# Mutations in an antibody Fv against a UPF0235 protein

The target is the UPF0235 protein GCM10011489_01620 from Mycobacteriales.

Target sequence: MAKKNTPRQNTPNPGTPNESGSKESGIPETMTVTVKPGSRKGPLVETAPDGTVTVYVREPATEGRANKAVGEVIARHLGVPKSRVSLIGGATARIKRFRID

Starting Fv, with each chain numbered sequentially: VH: DVQLQESGPSLVKPSQTLSLTCSVTGDSVGNDLWSWIRKFPGNRLEYMGYVAIDGRTSYNPSLKSRISITRDTSKNQYYLDLNSVTTEDTATYYCANDDFEYWGQGTLVTVSA VL: DIVLTQSPATLSVTPGNSVSLSCRASQSVIFFLHWYQQKSHESPRLLIKYASERASGIPSRFRGRGRGTRFRLSINSVETEDFGMYFCQQLLSDLTTFGGGTKLEIK

Predicted structure:
């Protein structure tokens, strides 16, 4: 099981096992992404040369629909079940943080 | 319009647990990520950790054996517990929201015998 | 840990003159850098988000720029209300960190 989407830091999750470093090769514990909702480019994940990650979704930015769609796109991108990806910050912001369990 | 306010004791004895409350108005505690930050004498800021939208936490590794952050959505509050304090934990403690646009006023906690 | 080094430690300026404050990161934080003002007995006030975006209600005399490891905050035509401490913060990592601050004081 994997975790967060900010470039990997040694910040364990207290109360549940949250391991230093990724438990799975190439799966971060958290991800921080810039979201482009309502985009015909979506569903798409772009990683820039500087490491920034942009997620494009077709869903509009209303009532959390984009947030759910972004989580599903991230899960597909990482090759993990969507149930492992949850929004942890930035619910109403264009920069969002997701945890990968 | 989001407002945060810290409350709790201003004086704690060494070896005790420092317990603070952040009261939130203008948003639900369950809808955002909420942080604790402290400022030591000498103007050094230290990020302590957060409770996330999903209810899980992440802590500064320097504090992880002593810190607990929890929330209560029915009271619209979240909390800091810092165990086994020493005089080195004397600081002004702040609560803040996810993007750090809203901060509480800060509360000075002195750890002294 | 990502270390942020702010310089100078203290900057003296006559109101009406302009200043530039520096924040250097020990490794790239891309654009994940915030700037804060903190006056005596007040909480930090967010000035600049993500290197260059002014926070709500922040006057246009405050400008942020930079990317990677080198960031600057400019204050054009400093006003008497601008004196105080200024901090940078990186938010690239889950463990966010702060710089040591620059004190802006009247010359």
């Amino acid at each position: 099981m994997a975790k967060k989407n900010t470039p990997r830091q040694n910040t364990p999750n207290p109360g549940t096992p949250n391991e230093s470093g990724s438990k799975e090769s190439g799966i971060p514990e958290t991800m921080t992404v810039t979201v482009k909702p309502g985009s015909r480019k979506g569903p798409l994940v772009e990683t820039a040369p500087d490491g920034t990650v942009t997620v494009y979704v077709r869903e509009p930015a209303t009532e959390g629909r984009a947030n759910k769609a972004v989580g599903e796109v991230i899960a597909r991108h990482l090759g993990v079940p969507k149930s492992r990806v949850s929004l942890i910050g930035g619910a109403t912001a264009r920069i969002k943080r997701f945890r990968i369990d | 319009d989001v407002q945060l306010q810290e409350s709790g004791p201003s004086l704690v004895k060494p070896s005790q647990t420092l317990s603070l409350t952040c009261s939130v108005t203008g948003d639900s505690v369950g809808n955002d990520l909420w942080s604790w930050i402290r400022k030591f004498p000498g103007n050094r800021l230290e990020y302590m950790g957060y409770v996330a939208i999903d209810g899980r936490t992440s802590y500064n590794p320097s504090l992880k054996s002593r810190i607990s952050i929890t929330r209560d959505t029915s009271k619209n509050q979240y909390y800091l517990d810092l165990n086994s304090v020493t005089t080195e934990d004397t600081a002004t403690y702040y609560c803040a929201n996810d993007d750090f646009e809203y901060w509480g006023q800060g509360t000075l906690v002195t750890v002294s015998a | 840990d990502i270390v942020l080094t702010q310089s100078p430690a203290t900057l003296s300026v006559t109101p009406g003159n302009s200043v530039s404050l520096s924040c250097r990161a020990s490794q790239s934080v891309i654009f994940f850098l915030h700037w804060y003002q903190q006056k005596s007995h007040e909480s930090p006030r967010l000035l600049i988000k993500y290197a260059s975006e002014r926070a709500s209600g922040i006057p246009s005399r405050f400008r942020g720029r930079g990317r990677g490891t080198r960031f600057r905050l400019s204050i054009n035509s400093v006003e008497t209300e601008d004196f105080g401490m200024y901090f940078c913060q990186q938010l690239l990592s889950d463990l966010t960190t702060f710089g040591g601050g620059t004190k802006l004081e009247i010359k």

All structures and binding outcomes described here are computational predictions rather than measurements.

## Heavy L33R and S58T, light E53Y

This variant is predicted to be a far worse binder than the starting design, the initial reference. Heavy L33 originally rests against target G89, light E53 forms a salt bridge with target R94, and heavy S58 makes no stable contact. The variant cannot be placed reliably on the target. A long, charged replacement for the leucine and the loss of the acid are both plausible causes.

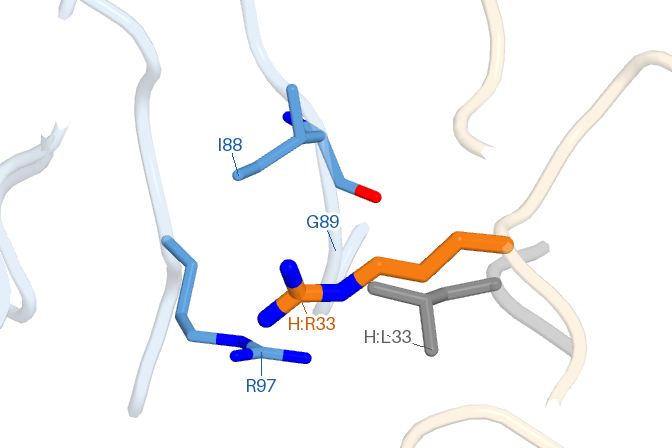
Heavy L33R overlaid on the reference pose near target I88, G89 and R97, with the old side chain gray, the new one orange and target residues blue. In every panel, a dashed line is a polar contact in that particular model; the description keeps to bonds found in a majority of the models.

## Heavy N31S, light F32Y

This variant is computed to bind about as well as the reference, which is retained. Heavy position 31 only grazes target A91 with either residue. Light Y32 keeps the aromatic ring and, like phenylalanine, lies against target T32 and I95. Elsewhere, heavy D54 loses its hydrogen bond to target S86.

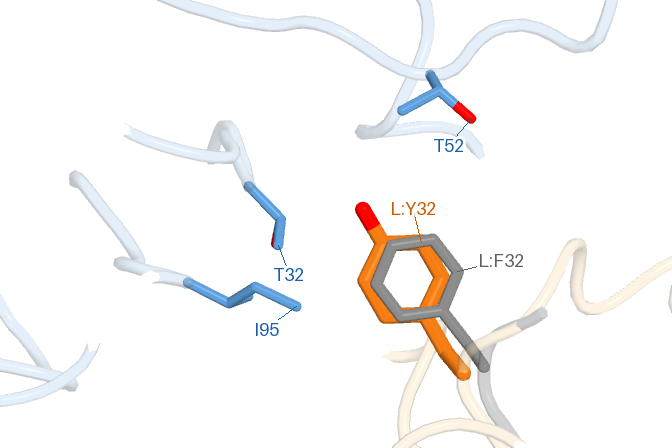
Light F32Y with target T32, T52 and I95.

## Heavy I53Y and T57I

For this binder, the pair is predicted to hinder binding severely. In the reference, heavy I53 lies along target L87, I88 and G89 and forms a backbone-to-backbone hydrogen bond with I88, while heavy T57 has no persistent partner. No reliable binding mode emerges. Backbone pairing demands a close approach, which the larger tyrosine may obstruct.

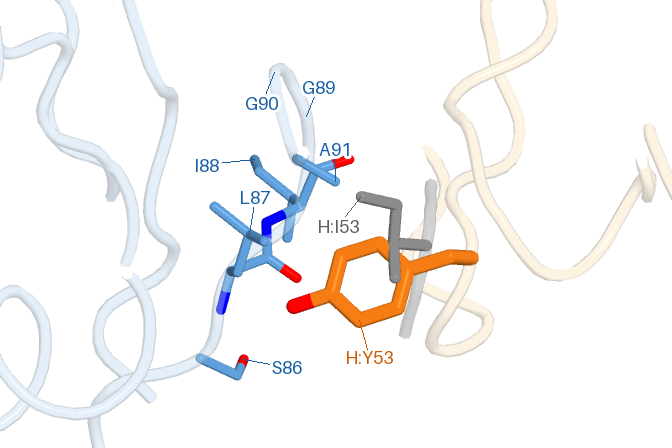
Heavy I53Y overlaid on the reference pose beside target S86 to A91.

## Heavy D54R, light F32E

This variant may well bind much less tightly than the reference. Heavy D54 ordinarily hydrogen-bonds to target S86 and pairs with target R99, and light F32 covers target T32 and I95. The variant's placement is uncertain, but either mutation could be unfavorable: one brings a positive charge toward an arginine, and the other brings a carboxylate to a hydrophobic contact.

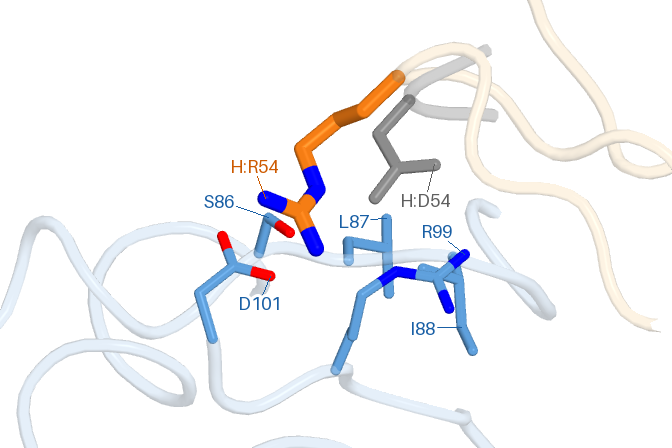
Heavy D54R overlaid on the reference pose near target S86, R99 and D101.

## Heavy D54Q and S58D

Predicted binding deteriorates sharply with these mutations, and no dependable pose is found. Glutamine can form hydrogen bonds but cannot reproduce the salt bridge from heavy D54 to target R99. This suggests that the negative charge matters, although the acid introduced at heavy position 58, previously without a stable contact, may also contribute.

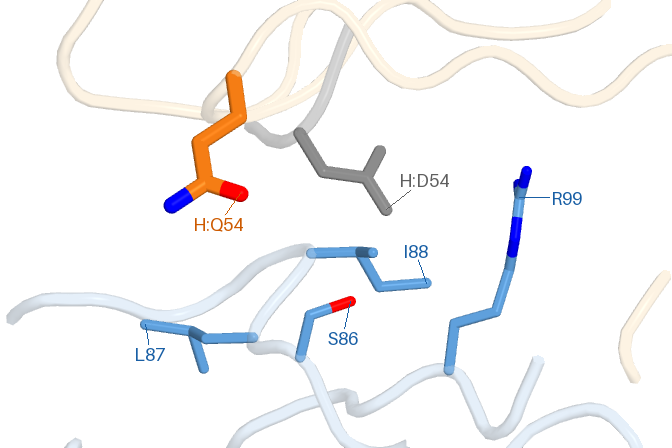
Heavy D54Q with target S86, L87, I88 and R99.

## Heavy Y50L, light Y50E and L92Y

In this binder, the three mutations greatly reduce predicted binding. In the reference, light Y50 rests on target I95, heavy Y50 brushes target I88, R97 and R99, and light L92 has no steady partner. The new contacts cannot be assigned reliably. Glutamate is a poor chemical match for isoleucine, but its effect is not isolated.

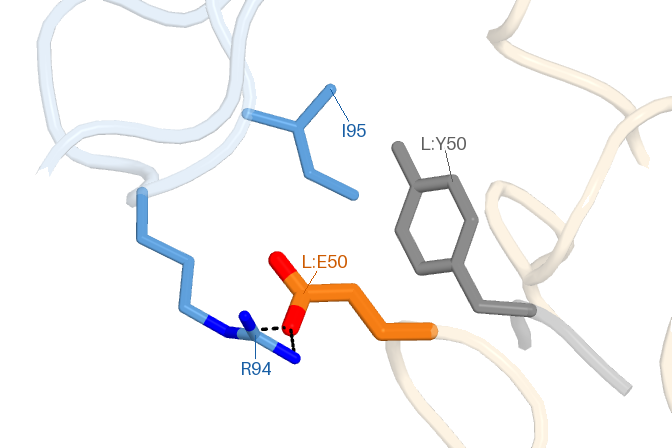
Light Y50E with target R94 and I95.

## Heavy L33D, Y50L and Y59F

This variant is modelled as a far worse binder than the reference and has no well-defined pose. Aspartate puts a charge where heavy L33 meets target G89, and burying it would probably be costly. Heavy Y50 also gives up its ring at the edge of the contact, while heavy Y59 has no stable interaction to lose.

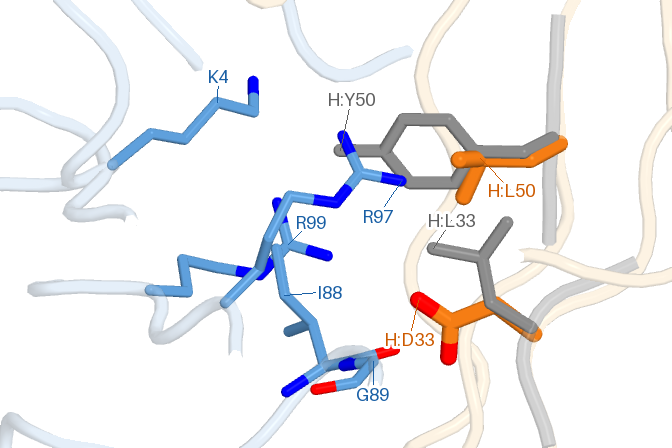
Heavy L33D and Y50L overlaid on the reference pose near target I88, G89, R97 and R99.

## Heavy R56L, light F32P and Y50F

This variant is expected to be a much weaker binder, and its position on the target is unresolved. In the reference, heavy R56 forms a salt bridge with target D101 and lies against target R99 despite their like charges. Leucine cannot supply that bridge. Of the two light-chain rings on target I95, one becomes a backbone-constraining proline and the other loses its hydroxyl, so several explanations remain open.

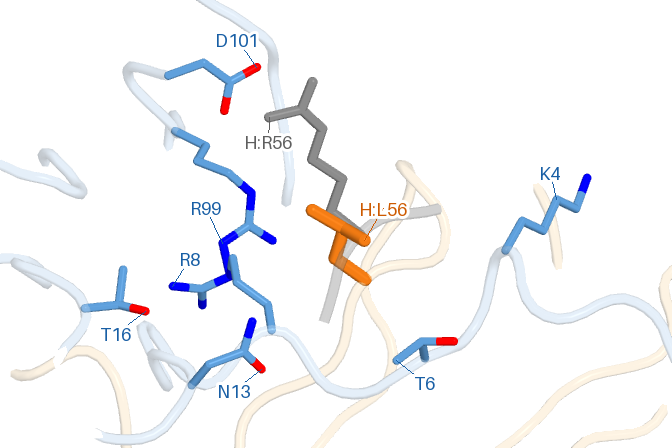
Heavy R56L with target R99, D101 and residues near the target's N-terminus.

## Heavy N31S and T57S, light F32Y

Together, these mutations help predicted binding, and the variant becomes the reference. Heavy S31 still grazes target A91, and light Y32 keeps the contacts with target T32 and I95. The pose shifts, and heavy D54 loses its hydrogen bond to target S86. Because the other two mutations were roughly neutral as a pair, heavy T57S appears to make the difference in this background. Neither residue at that position contacts the target steadily, so the effect may be indirect.

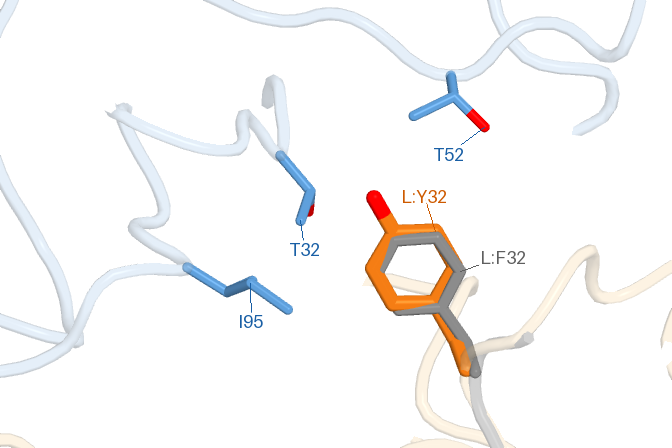
Light F32Y beside target T32, T52 and I95.

## Heavy Y50E and R56N, light D94E

This variant may well bind far less tightly than the reference, and it yields no trustworthy pose. Light D94 normally engages target R97 through a salt bridge and a backbone hydrogen bond, and glutamate keeps the charge but extends its reach. Heavy N56 lacks the charge that paired with target D101, while heavy E50 replaces a ring close to target I88. Any of these could contribute.

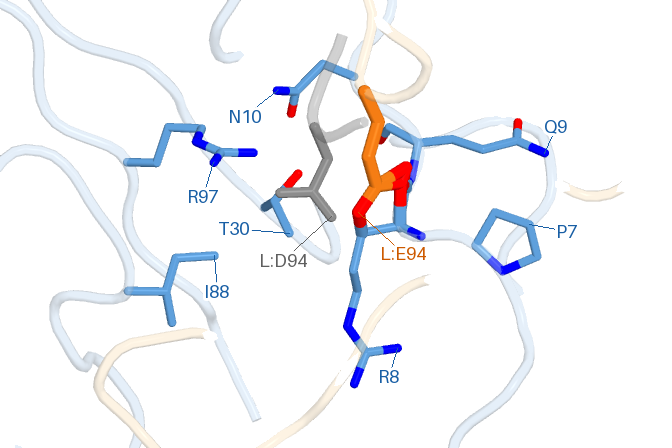
Light D94E with target residues including T30, I88 and R97.

## Heavy A52W, light Y50V

Computed binding deteriorates greatly with this pair, which leaves the binding mode uncertain. Heavy A52 sits against target I88, beside the backbone pairing of heavy I53, where tryptophan probably lacks room. Valine at light position 50 remains hydrophobic but offers target I95 less surface than tyrosine does.

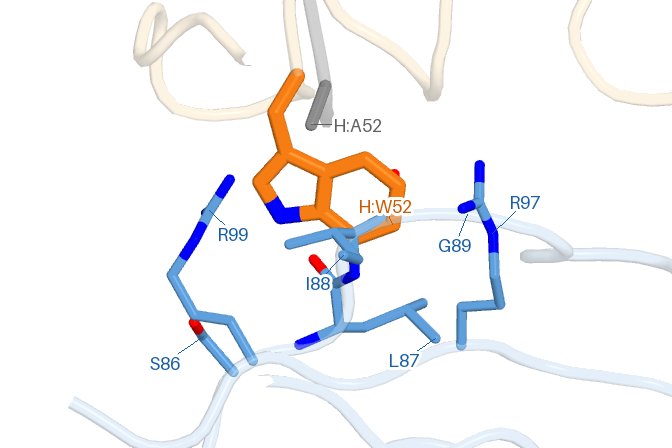
Heavy A52W overlaid on the reference pose near target I88, R97 and R99.

## Light I30G and T96V

These mutations boost predicted binding and are carried forward in a new reference. Light I30 had pressed against target D50 and G51, whereas glycine only skims target D50 and T52. Light position 96 has no stable contact before or after. Light S28 gains a hydrogen bond to the backbone of target D50, and light Y32 gains hydrogen bonds to the side chain and backbone of target T34. Removing the isoleucine may let CDR-L1 settle closer, although the two mutations are not separated.

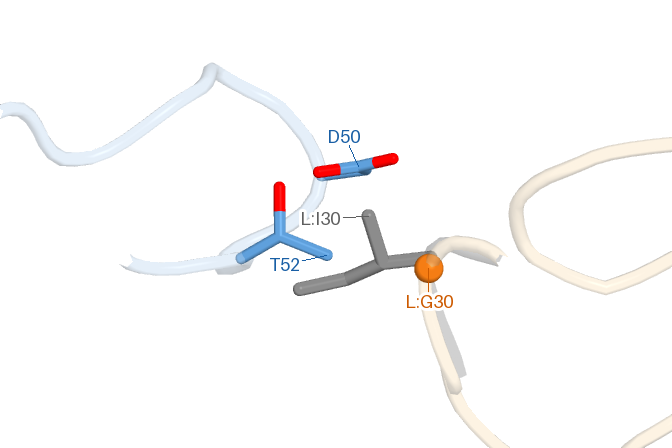
Light I30G near target D50 and T52, with the earlier binder overlaid on the new pose.

## Light Y32F, Y50F and E53Q

This variant is predicted to be a worse binder than the reference. Light F32 still touches target T32, T52 and I95 but cannot hydrogen-bond to T34, and light F50 remains on I95. Light Q53 loses the salt bridge to target R94 and finds no other stable partner. With these ring contacts preserved, the decline probably reflects polar chemistry, possibly the missing charge.

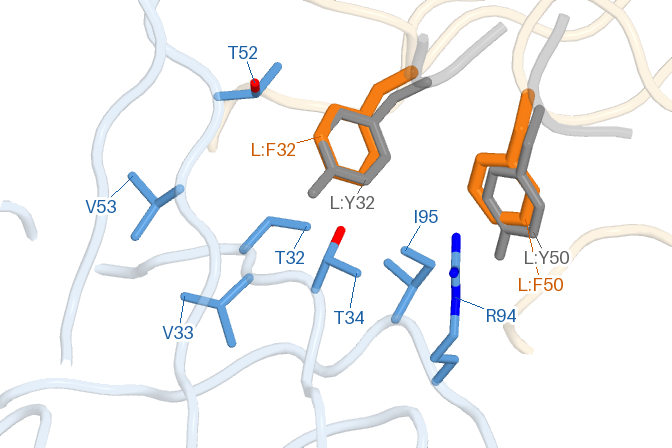
Light Y32F and Y50F with target T32, T34, T52, R94 and I95.

## Heavy Y50W and S57V, light Y50W

This variant is computed to be a weaker binder than the reference. Heavy W50 settles on target I88, where tyrosine only brushed that residue and target T30, R97 and R99. Light W50 stays on target I95, and heavy V57 remains without a steady partner. Light D94 gains packing and a hydrogen bond with target T30. These contacts do not explain the decline.

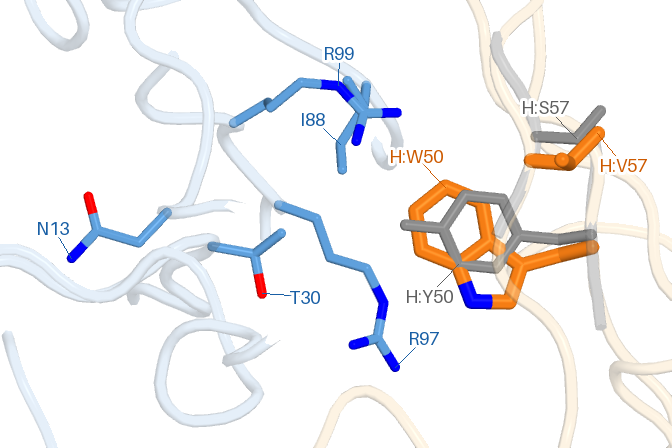
Heavy Y50W and S57V with target T30, I88, R97 and R99.

## Heavy L33S, Y50H and I53V

For this binder, the combination is expected to hinder binding severely. Heavy L33 covers target I88 and G89 in the reference, but serine scarcely reaches them. Heavy V53 keeps the backbone hydrogen bond and packing with I88 while losing L87 and G89. Heavy H50 makes firmer contact with I88 than tyrosine did. The result suggests that backbone pairing needs support from hydrophobic side chains of sufficient size.

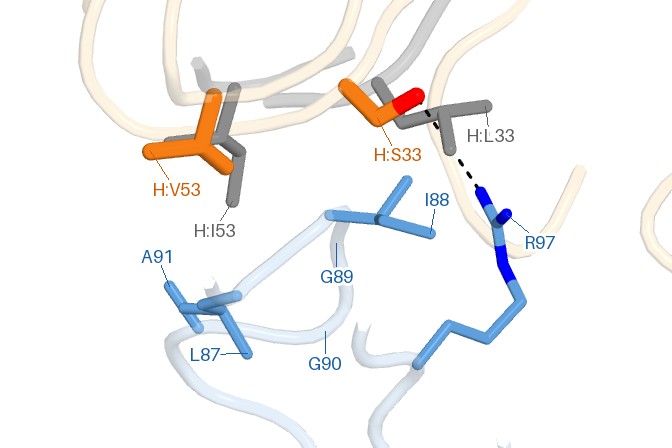
Heavy I53V and L33S with target L87 to A91 and R97.

## Heavy D98L, light Y32N

This variant may well bind much less tightly than the reference. Heavy L98 rests on target G89 but cannot form the aspartate's hydrogen bond to the backbone of target G90, which heavy D32 now engages. Light N32 barely reaches target I95 and loses the contacts with target T32, T34 and T52. Light R67 also loses a hydrogen bond to T52, while light Y50 gains contact with target R94. Losing either the acid or the ring could account for the decline.

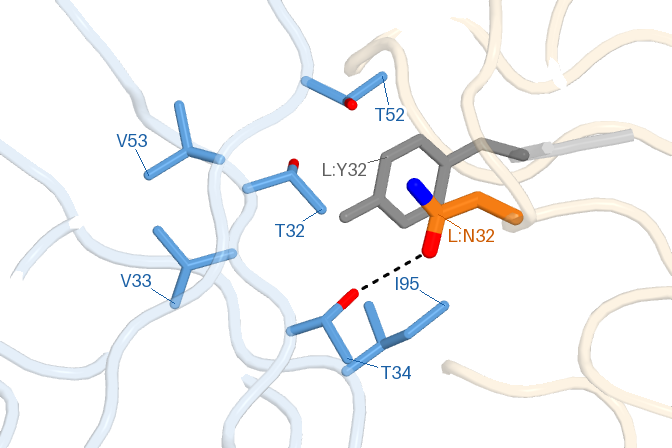
Light Y32N with target T32, T34, T52 and I95.

## Light Y32H and S93Y

Predicted binding improves with this pair, and both mutations are kept. Light H32 remains on target I95 but gives up target T32, T52 and the hydrogen bonds to T34, so those bonds appear dispensable. Light S93 had grazed target R97, whereas tyrosine makes no stable contact. The pose shifts and light L92 comes to rest on target T32. This repositioning may explain the gain, which cannot be assigned to either mutation alone.

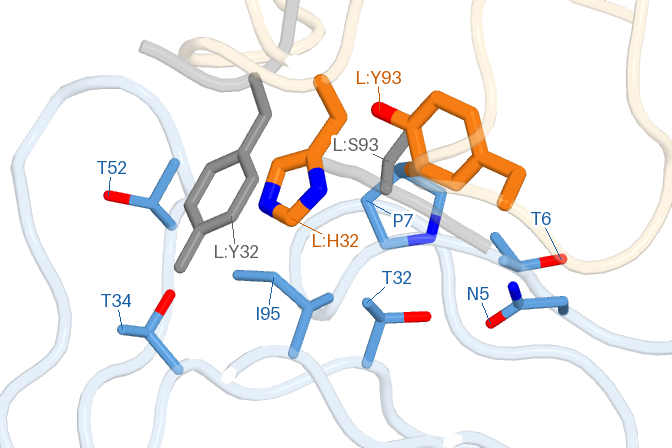
Light Y32H and S93Y with target T32, T34, T52 and I95.

## The resulting design

The last variant is the best overall, with a confidently modelled interface and far better predicted binding than the start. It carries heavy N31S and T57S and light I30G, F32H, S93Y and T96V.

Final sequence: VH: DVQLQESGPSLVKPSQTLSLTCSVTGDSVGSDLWSWIRKFPGNRLEYMGYVAIDGRSSYNPSLKSRISITRDTSKNQYYLDLNSVTTEDTATYYCANDDFEYWGQGTLVTVSA VL: DIVLTQSPATLSVTPGNSVSLSCRASQSVGFHLHWYQQKSHESPRLLIKYASERASGIPSRFRGRGRGTRFRLSINSVETEDFGMYFCQQLLYDLVTFGGGTKLEIK

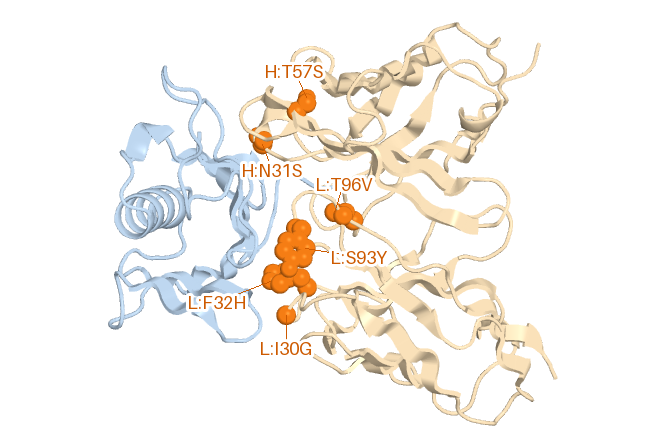
The final complex, with the target pale blue, the binder pale orange and side chains that differ from the start shown as orange spheres.

## What the predictions favor

Because every variant combines mutations, preferences at single positions are inferences. Along the target strand from L87 to G89, the predictions favor a small residue at heavy A52 and medium-sized aliphatic side chains at heavy L33 and I53, with the latter pairing its backbone with target I88. Target I95 is best covered by rings at light F31, H32 and Y50. Nearby, light L92 meets target T32 through packing and a backbone hydrogen bond, and glycine at light position 30 may help light S28 reach target D50.

Complementary charges surround these contacts. Heavy D54 pairs with target R99, heavy D98 and light D94 with target R97, and light E53 with target R94. Heavy R56 and light R67 meet target D101 and D50, respectively.

The predictions argue against removing or reversing these charges, adding bulk at heavy positions 52 and 53, and putting charged or smaller side chains at the hydrophobic contacts. Both Y50 residues are best retained, since every variant replacing either fares worse. The predicted gains come with changes around this conserved core, including at positions with little direct contact with the target.